The surface this nanobody covers is a stretch of β-strand, a helix and a neighboring loop on a 3-hydroxyacyl-ACP dehydratase of the FabZ family from Crossiella equi. Every structure and outcome here is a computed prediction, untested by experiment.

Target sequence: MRGRVRLVSATEKDGGGGTAVATMRVAEDEPVFAGHYPNFPIFPGVCLIDAADQSARAVSAERNQVLRAVEKARFLGAVLPGDDLEITLDWTRQDNTWRYSAAVRSPRGEAAKIQLRYTEEPGQ

Starting nanobody: QVQLVESGGGLVQAGGSLRLSCAASGFTSDNRITHWYRQAPGKEREWVAAIESISGATHYADSVKGRFTISRDNAKNTVYLQMNSLKPEDTAVYYCNVMEFFSPNELSMYWGQGTQVTVSA

Co-folded model of the target and the binder:
Amino acid sequence: MRGRVRLVSATEKDGGGGTAVATMRVAEDEPVFAGHYPNFPIFPGVCLIDAADQSARAVSAERNQVLRAVEKARFLGAVLPGDDLEITLDWTRQDNTWRYSAAVRSPRGEAAKIQLRYTEEPGQ
Amino acid sequence: QVQLVESGGGLVQAGGSLRLSCAASGFTSDNRITHWYRQAPGKEREWVAAIESISGATHYADSVKGRFTISRDNAKNTVYLQMNSLKPEDTAVYYCNVMEFFSPNELSMYWGQGTQVTVSA
């Protein structure tokens, strides 16, 4: 399906925000969702959204966060099998809402800009 | 503000039928794909079906082909999932997901809160 994200660093700020860096190696045989979205001209970008979500979950492991929206996803460059991706996160908190901005870079430069919104569910 | 509300879940015996609804509001682009996903306890979320807003084209996972039908009512801005010949393995929380496209390289995506479907033997 896709590679696994590895958290490299994270820094939390006052008020619940923070920044982090994560990495992922794109597998040589990484599966693509193209067969599920035949009329979806930017389908490879779904894998980059998944990488951003994995990164946000890695820095939020102690919270019960549920992804509610990808508020914006822009796909700016190609990602190839074997690429080492760098995912830079910057997030803020307002009440029980968490917003993450993810910048995904490949060896060739910026590949995607993705904005995610989560809400925290009660632990019950 | 984009909102997605699923409804129509419930308890049904194997072989029975249910119709799920996904009512949507707040979208600004006509170019959308609506999906149904499901997640059983202890399993990863899996894709079930999709319908394209402009073409009306439908797509199904192999596990539900011939049993499930996705459709839409434009006047109500609602997408339906008709589930027939239900099996215990169809038990899951069903989620509506909408991808809204603004250009070939820009989108937004939204998830509903889910509706529980339970199929008893």

Numbering is sequential along each chain rather than following an antibody scheme. Substitutions are always in the binder, and each mutant is built on and compared with the incumbent, the best design so far.

What happens with S55P and Y110F together? S55 in CDR2 has no lasting target contact, while Y110 in CDR3 rests on target A69. Predicted binding is much weaker, and the mutant cannot be placed reliably. Proline may strain CDR2, or the tyrosine hydroxyl may matter.

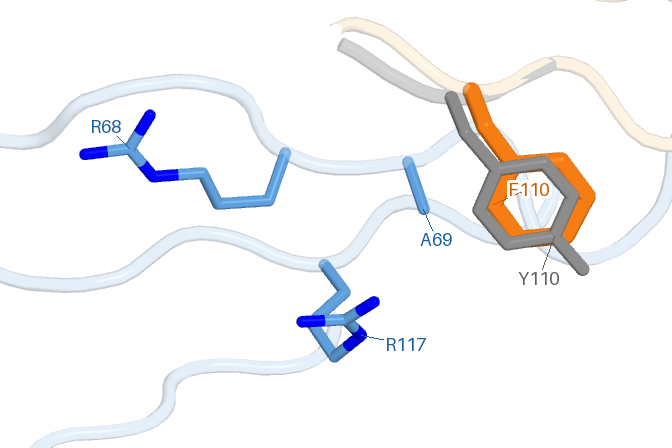
Y110F near target R68, A69 and R117, with the old side chain gray, the new one orange and target residues blue. Throughout, dashed lines are the polar contacts of just the one model drawn; the text goes by what most predictions agree on, which may be fewer bonds.

Does CDR3 accept N105Q? N105 pairs backbone to backbone with target F75 and makes a further hydrogen bond to that residue's main chain. The calculation strongly disfavors the mutant and finds no dependable pose. Glutamine keeps the amide but adds a carbon, so the local geometry may require asparagine's shorter reach.

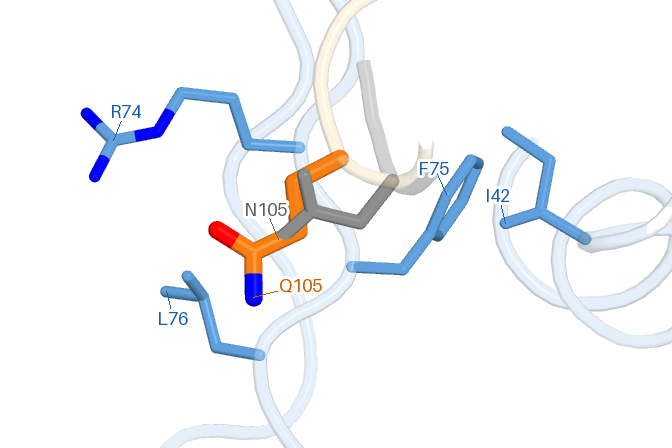
N105Q, overlaid on the incumbent's pose, with target I42, R74, F75 and L76.

What does M99W do in CDR3, where methionine only grazes target Y37 and V46? Predicted binding is improved, and the mutant becomes the incumbent. W99 packs against V46 in the target's helix, and its broad ring probably covers hydrophobic surface that methionine could hardly reach.

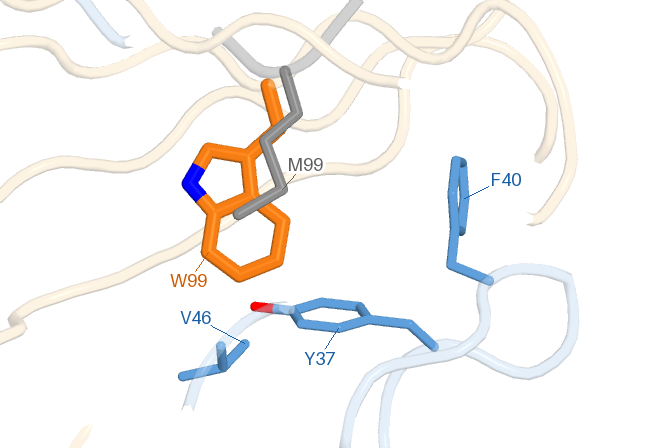
M99W with target Y37, F40 and V46.

How does F102Y fare, given that this CDR3 phenylalanine makes no consistent target contact? It underperforms in silico and is dropped. The tyrosine makes none either, so contacts do not explain the loss.

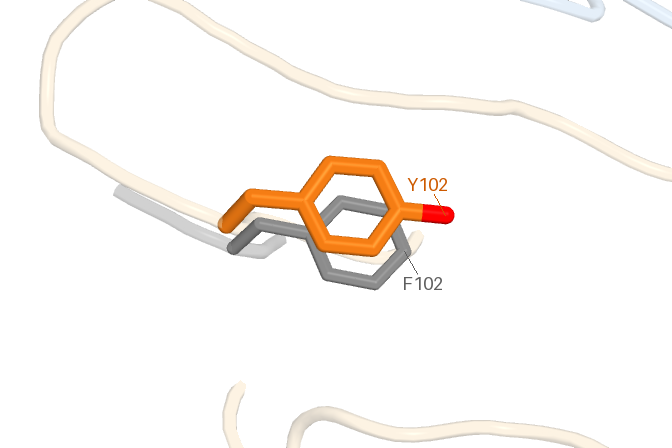
F102Y, with no target residue close enough to draw.

What follows from A57S with L107V? A57 in CDR2 has no regular contact, while L107 in CDR3 shares a backbone hydrogen bond with target A73 and packs on A73 and F75. The calculation favors the pair, and both substitutions join W99 in the incumbent.

S57 stays uninvolved, and V107 keeps the backbone bond and the F75 packing. Binder W99 moves from target V46 to I49, binder M109 leaves I49, and binder N105 loses its extra hydrogen bond. Valine's preference for strands may help CDR3 lie along the target, though neither substitution is tested alone.

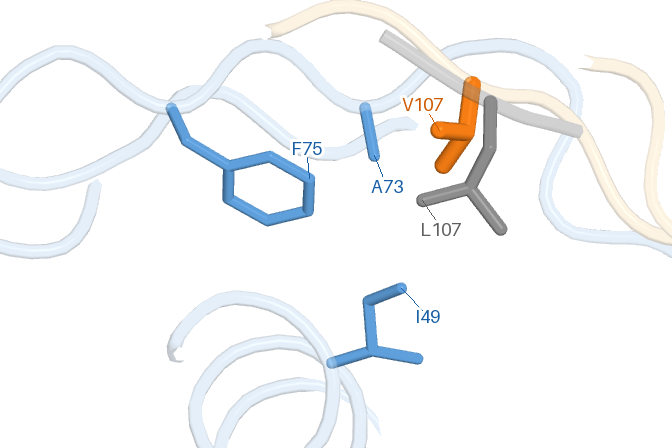
L107V with target I49, A73 and F75.

Can CDR3 take N105V, E106Q and V107D at once? N105 bonds to the backbone of target F75, E106 lies against target R74, and V107 bonds to target A73 while packing on F75. Predicted binding is sharply reduced, with no trustworthy pose. Aspartate puts a charge against hydrophobic surface, a plausible cause, but the other changes could contribute.

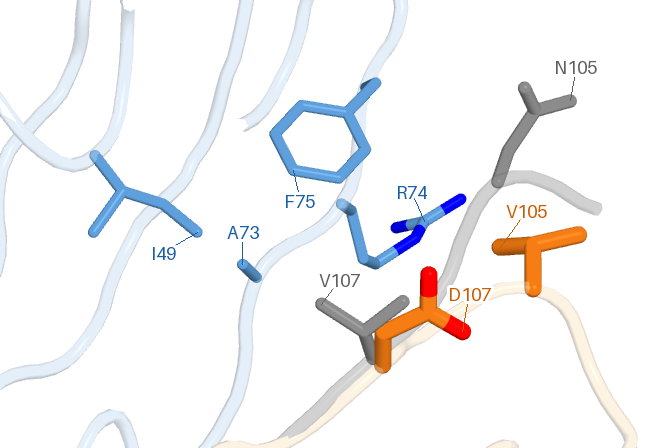
V107D and N105V, overlaid on the incumbent's pose, with target I49, A73, R74 and F75.

What about S29L, at a CDR1 serine with no persistent target contact? The mutant badly underperforms in silico, and its placement is uncertain. No lost contact at this position accounts for that, although leucine might disturb the shape of CDR1.

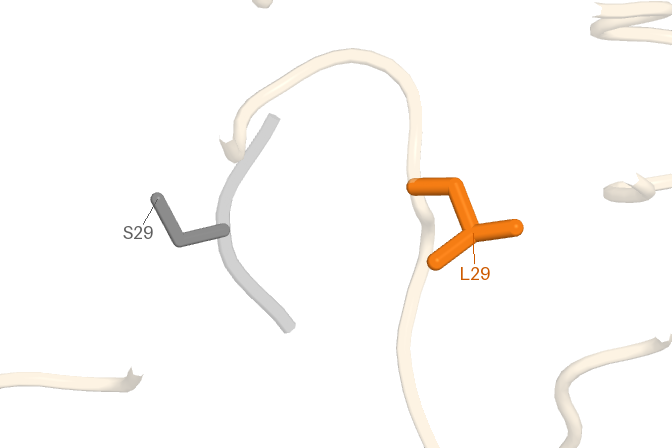
S29L, overlaid on the incumbent's pose, with no target residue close enough to draw.

What is the effect of F101D with Y110G? In the incumbent's CDR3, F101 packs against target F40 and Y110 against target A69. Predicted binding is far weaker, and no reliable complex emerges. Two aromatic rings give way to a charge and a flexible glycine, so lost packing at either site could be responsible.

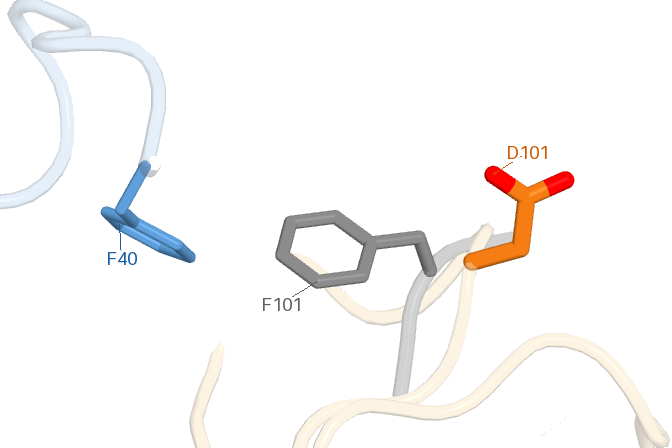
F101D, overlaid on the incumbent's pose, with target F40.

How do I33F, H35Y and V107T combine? In CDR1, I33 touches target Y37 and F40, and H35 touches Y37; V107 holds target A73 and F75. The combination is heavily disfavored by the calculation.

F33 makes no stable contact, Y35 packs on target F40, and T107 keeps the A73 bond while packing on target F43 and F75. Larger rings may fit CDR1 poorly, or threonine's hydroxyl may be costly among phenylalanines. Retained contacts evidently do not guarantee a good outcome.

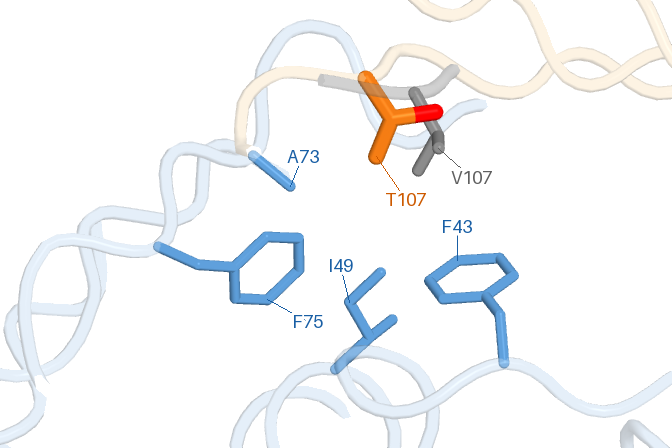
V107T with target F43, I49, A73 and F75.

Is there room for M109F? This CDR3 methionine packs on target V70 and pairs with its backbone. Predicted binding falls steeply, leaving no credible pose. Both side chains are hydrophobic, so shape is the likely issue: methionine can bend into a space that a rigid ring may not fit.

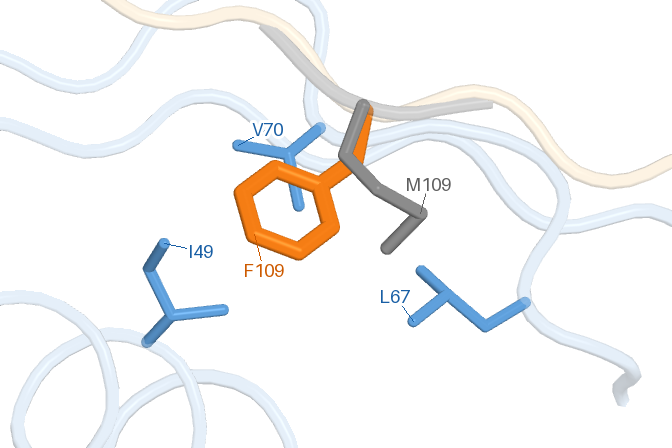
M109F, overlaid on the incumbent's pose, with target I49, L67 and V70.

What comes of A50S with N105L? A50 in CDR2 sits against target Y37, and N105 pairs with the backbone of target F75. The mutant underperforms by a wide margin in silico and has no well-defined pose. Serine adds polarity at a packing contact, while leucine, like glutamine before it, may not support the local conformation that asparagine does.

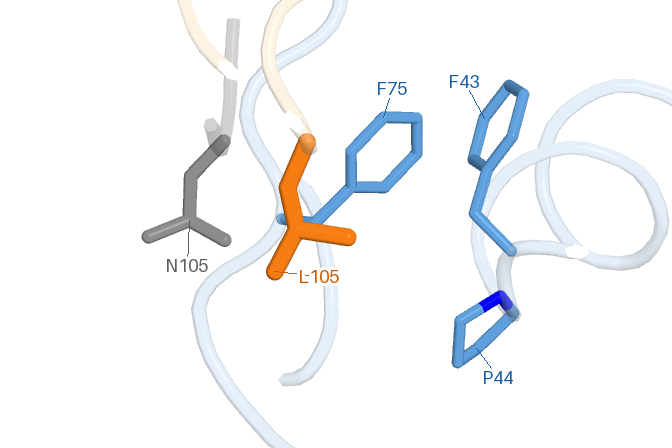
N105L, overlaid on the incumbent's pose, with target F43, P44 and F75.

How does CDR3 respond to S108K, M109I and Y110D? S108 hydrogen-bonds to the backbone of target E71, M109 engages target V70, and Y110 covers target A69. Predicted binding is greatly reduced, and the pose is unresolved. Losing serine's hydroxyl, branching the side chain at 109 or replacing a ring with a charge could each unsettle the strand pairing.

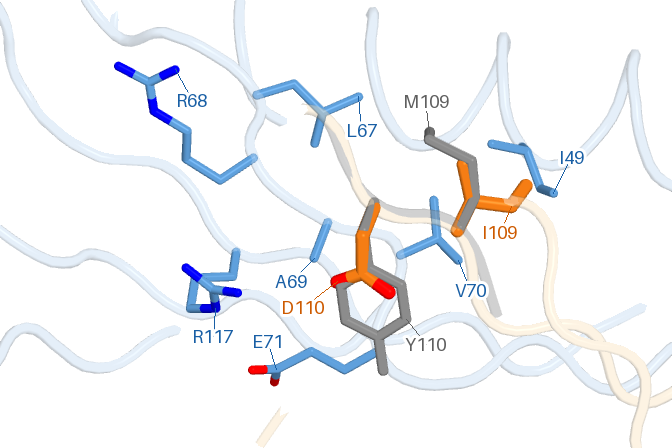
M109I and Y110D, overlaid on the incumbent's pose, with target I49, L67, R68, A69, V70, E71 and R117.

What if E106Q is paired with Y110A? E106 rests against target R74, and Y110 against target A69. The calculation strongly disfavors the pair and offers no convincing pose. Glutamine removes a negative charge near target K72 and R74, and alanine removes a packing ring, but their effects cannot be separated.

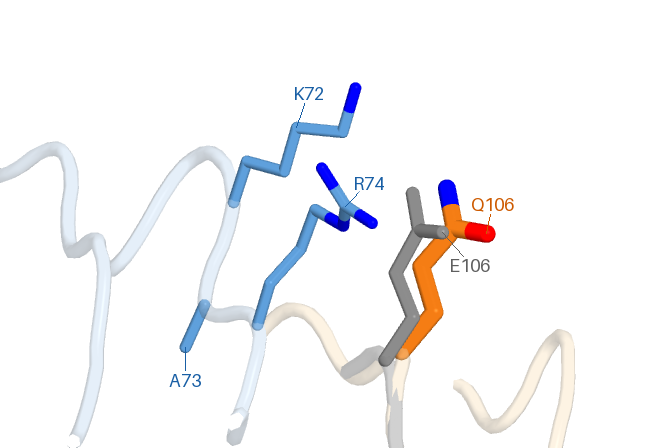
E106Q, overlaid on the incumbent's pose, with target K72, A73 and R74.

Where do N105I and S108Y lead? The original residues hydrogen-bond to the backbones of target F75 and E71, respectively. Predicted binding is much weaker, without a dependable placement. Isoleucine may distort the backbone at 105, and tyrosine is probably too long to reproduce serine's close hydrogen bond.

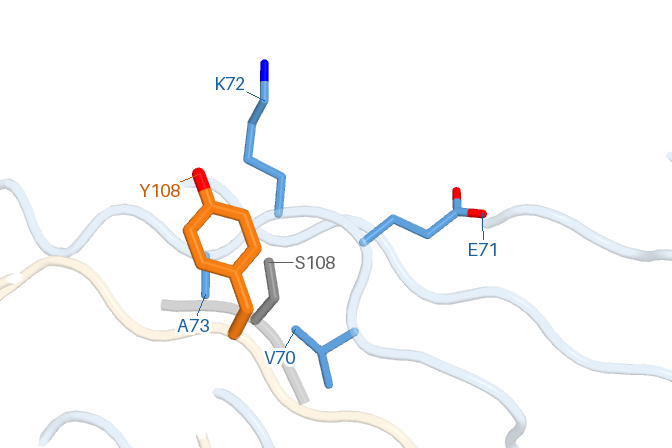
S108Y with target V70, E71, K72 and A73.

What results from E100L, F102Y and P104E, at CDR3 positions that all lack sustained target contact? The mutant outperforms the incumbent in silico and replaces it, carrying all three forward. The new residues also lack such contact, so any explanation, such as a better loop conformation, is conjecture. F102Y was disfavored alone in an earlier design, which suggests that its effect depends on context or is outweighed here.

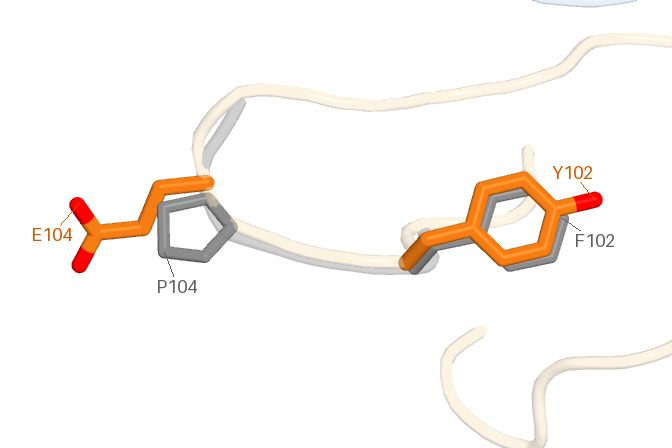
F102Y and P104E, with no target residue close enough to draw.

What do I33V and W99G do? I33 now has no steady partner on the target, whereas W99 packs on target F43 and I49. Predicted binding is far weaker, and the incumbent stands.

The pose shifts: V33 merely brushes target F40, G99 makes no lasting contact, and binder G112 gains a backbone hydrogen bond to target R68. Loss of the tryptophan's packing is the likelier cause, consistent with the gain from M99W, though I33V may contribute.

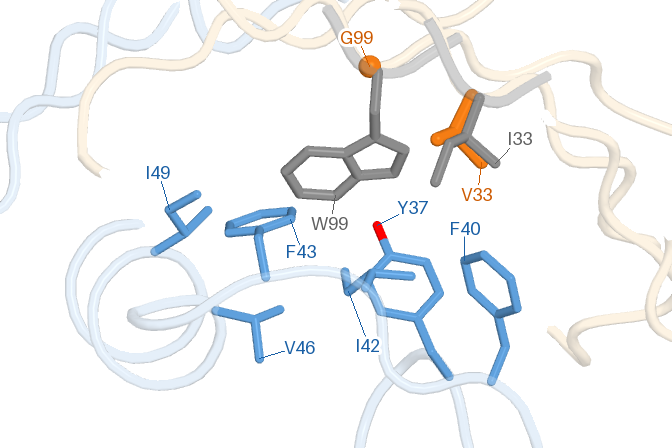
W99G and I33V with target Y37, F40, I42, F43, V46 and I49.

The best design overall carries A57S, M99W, E100L, F102Y, P104E and L107V. It far outperforms the starting nanobody in silico, and its interface is predicted with confidence.

Final nanobody: QVQLVESGGGLVQAGGSLRLSCAASGFTSDNRITHWYRQAPGKEREWVAAIESISGSTHYADSVKGRFTISRDNAKNTVYLQMNSLKPEDTAVYYCNVWLFYSENEVSMYWGQGTQVTVSA

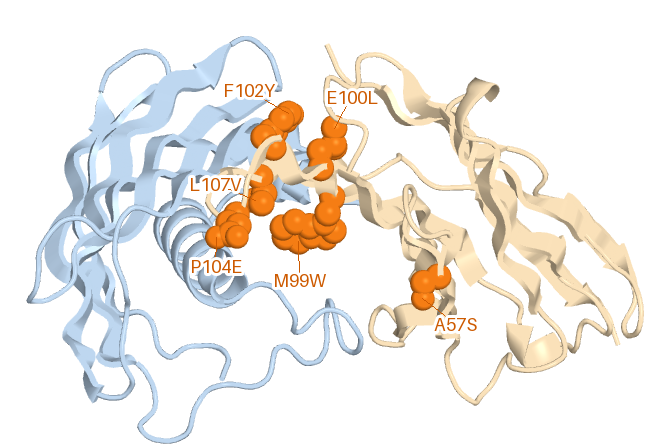
The final complex, with the target pale blue, the binder pale orange and side chains that differ from the start as orange spheres.

For this target, the predictions favor an extended binder segment running along the exposed strand, with binder N105, V107, M109 and W111 pairing with the backbones of target F75, A73, V70 and R68. Beside it they favor hydrophobic cover: a large aromatic at binder 99 against target F43 and I49, a compact nonpolar residue at 107 against F43 and F75, and flexible methionine at 109 against L67 and V70. Asparagine is preferred at 105, where every replacement tried belongs to a strongly disfavored mutant.

Other binder residues look worth keeping, though none is tested alone. E106 forms a salt bridge with target K72 and lies against R74, small S108 bonds to the backbone of target E71, and the rings of F101 and Y110 cover target F43 and A69. H35 and W47 meet the target loop at F40, P38 and N39.

The predictions argue against charges at hydrophobic contacts, a rigid ring at 109 and the removal of aromatic packing. They also caution against assuming that positions without target contact are free to change.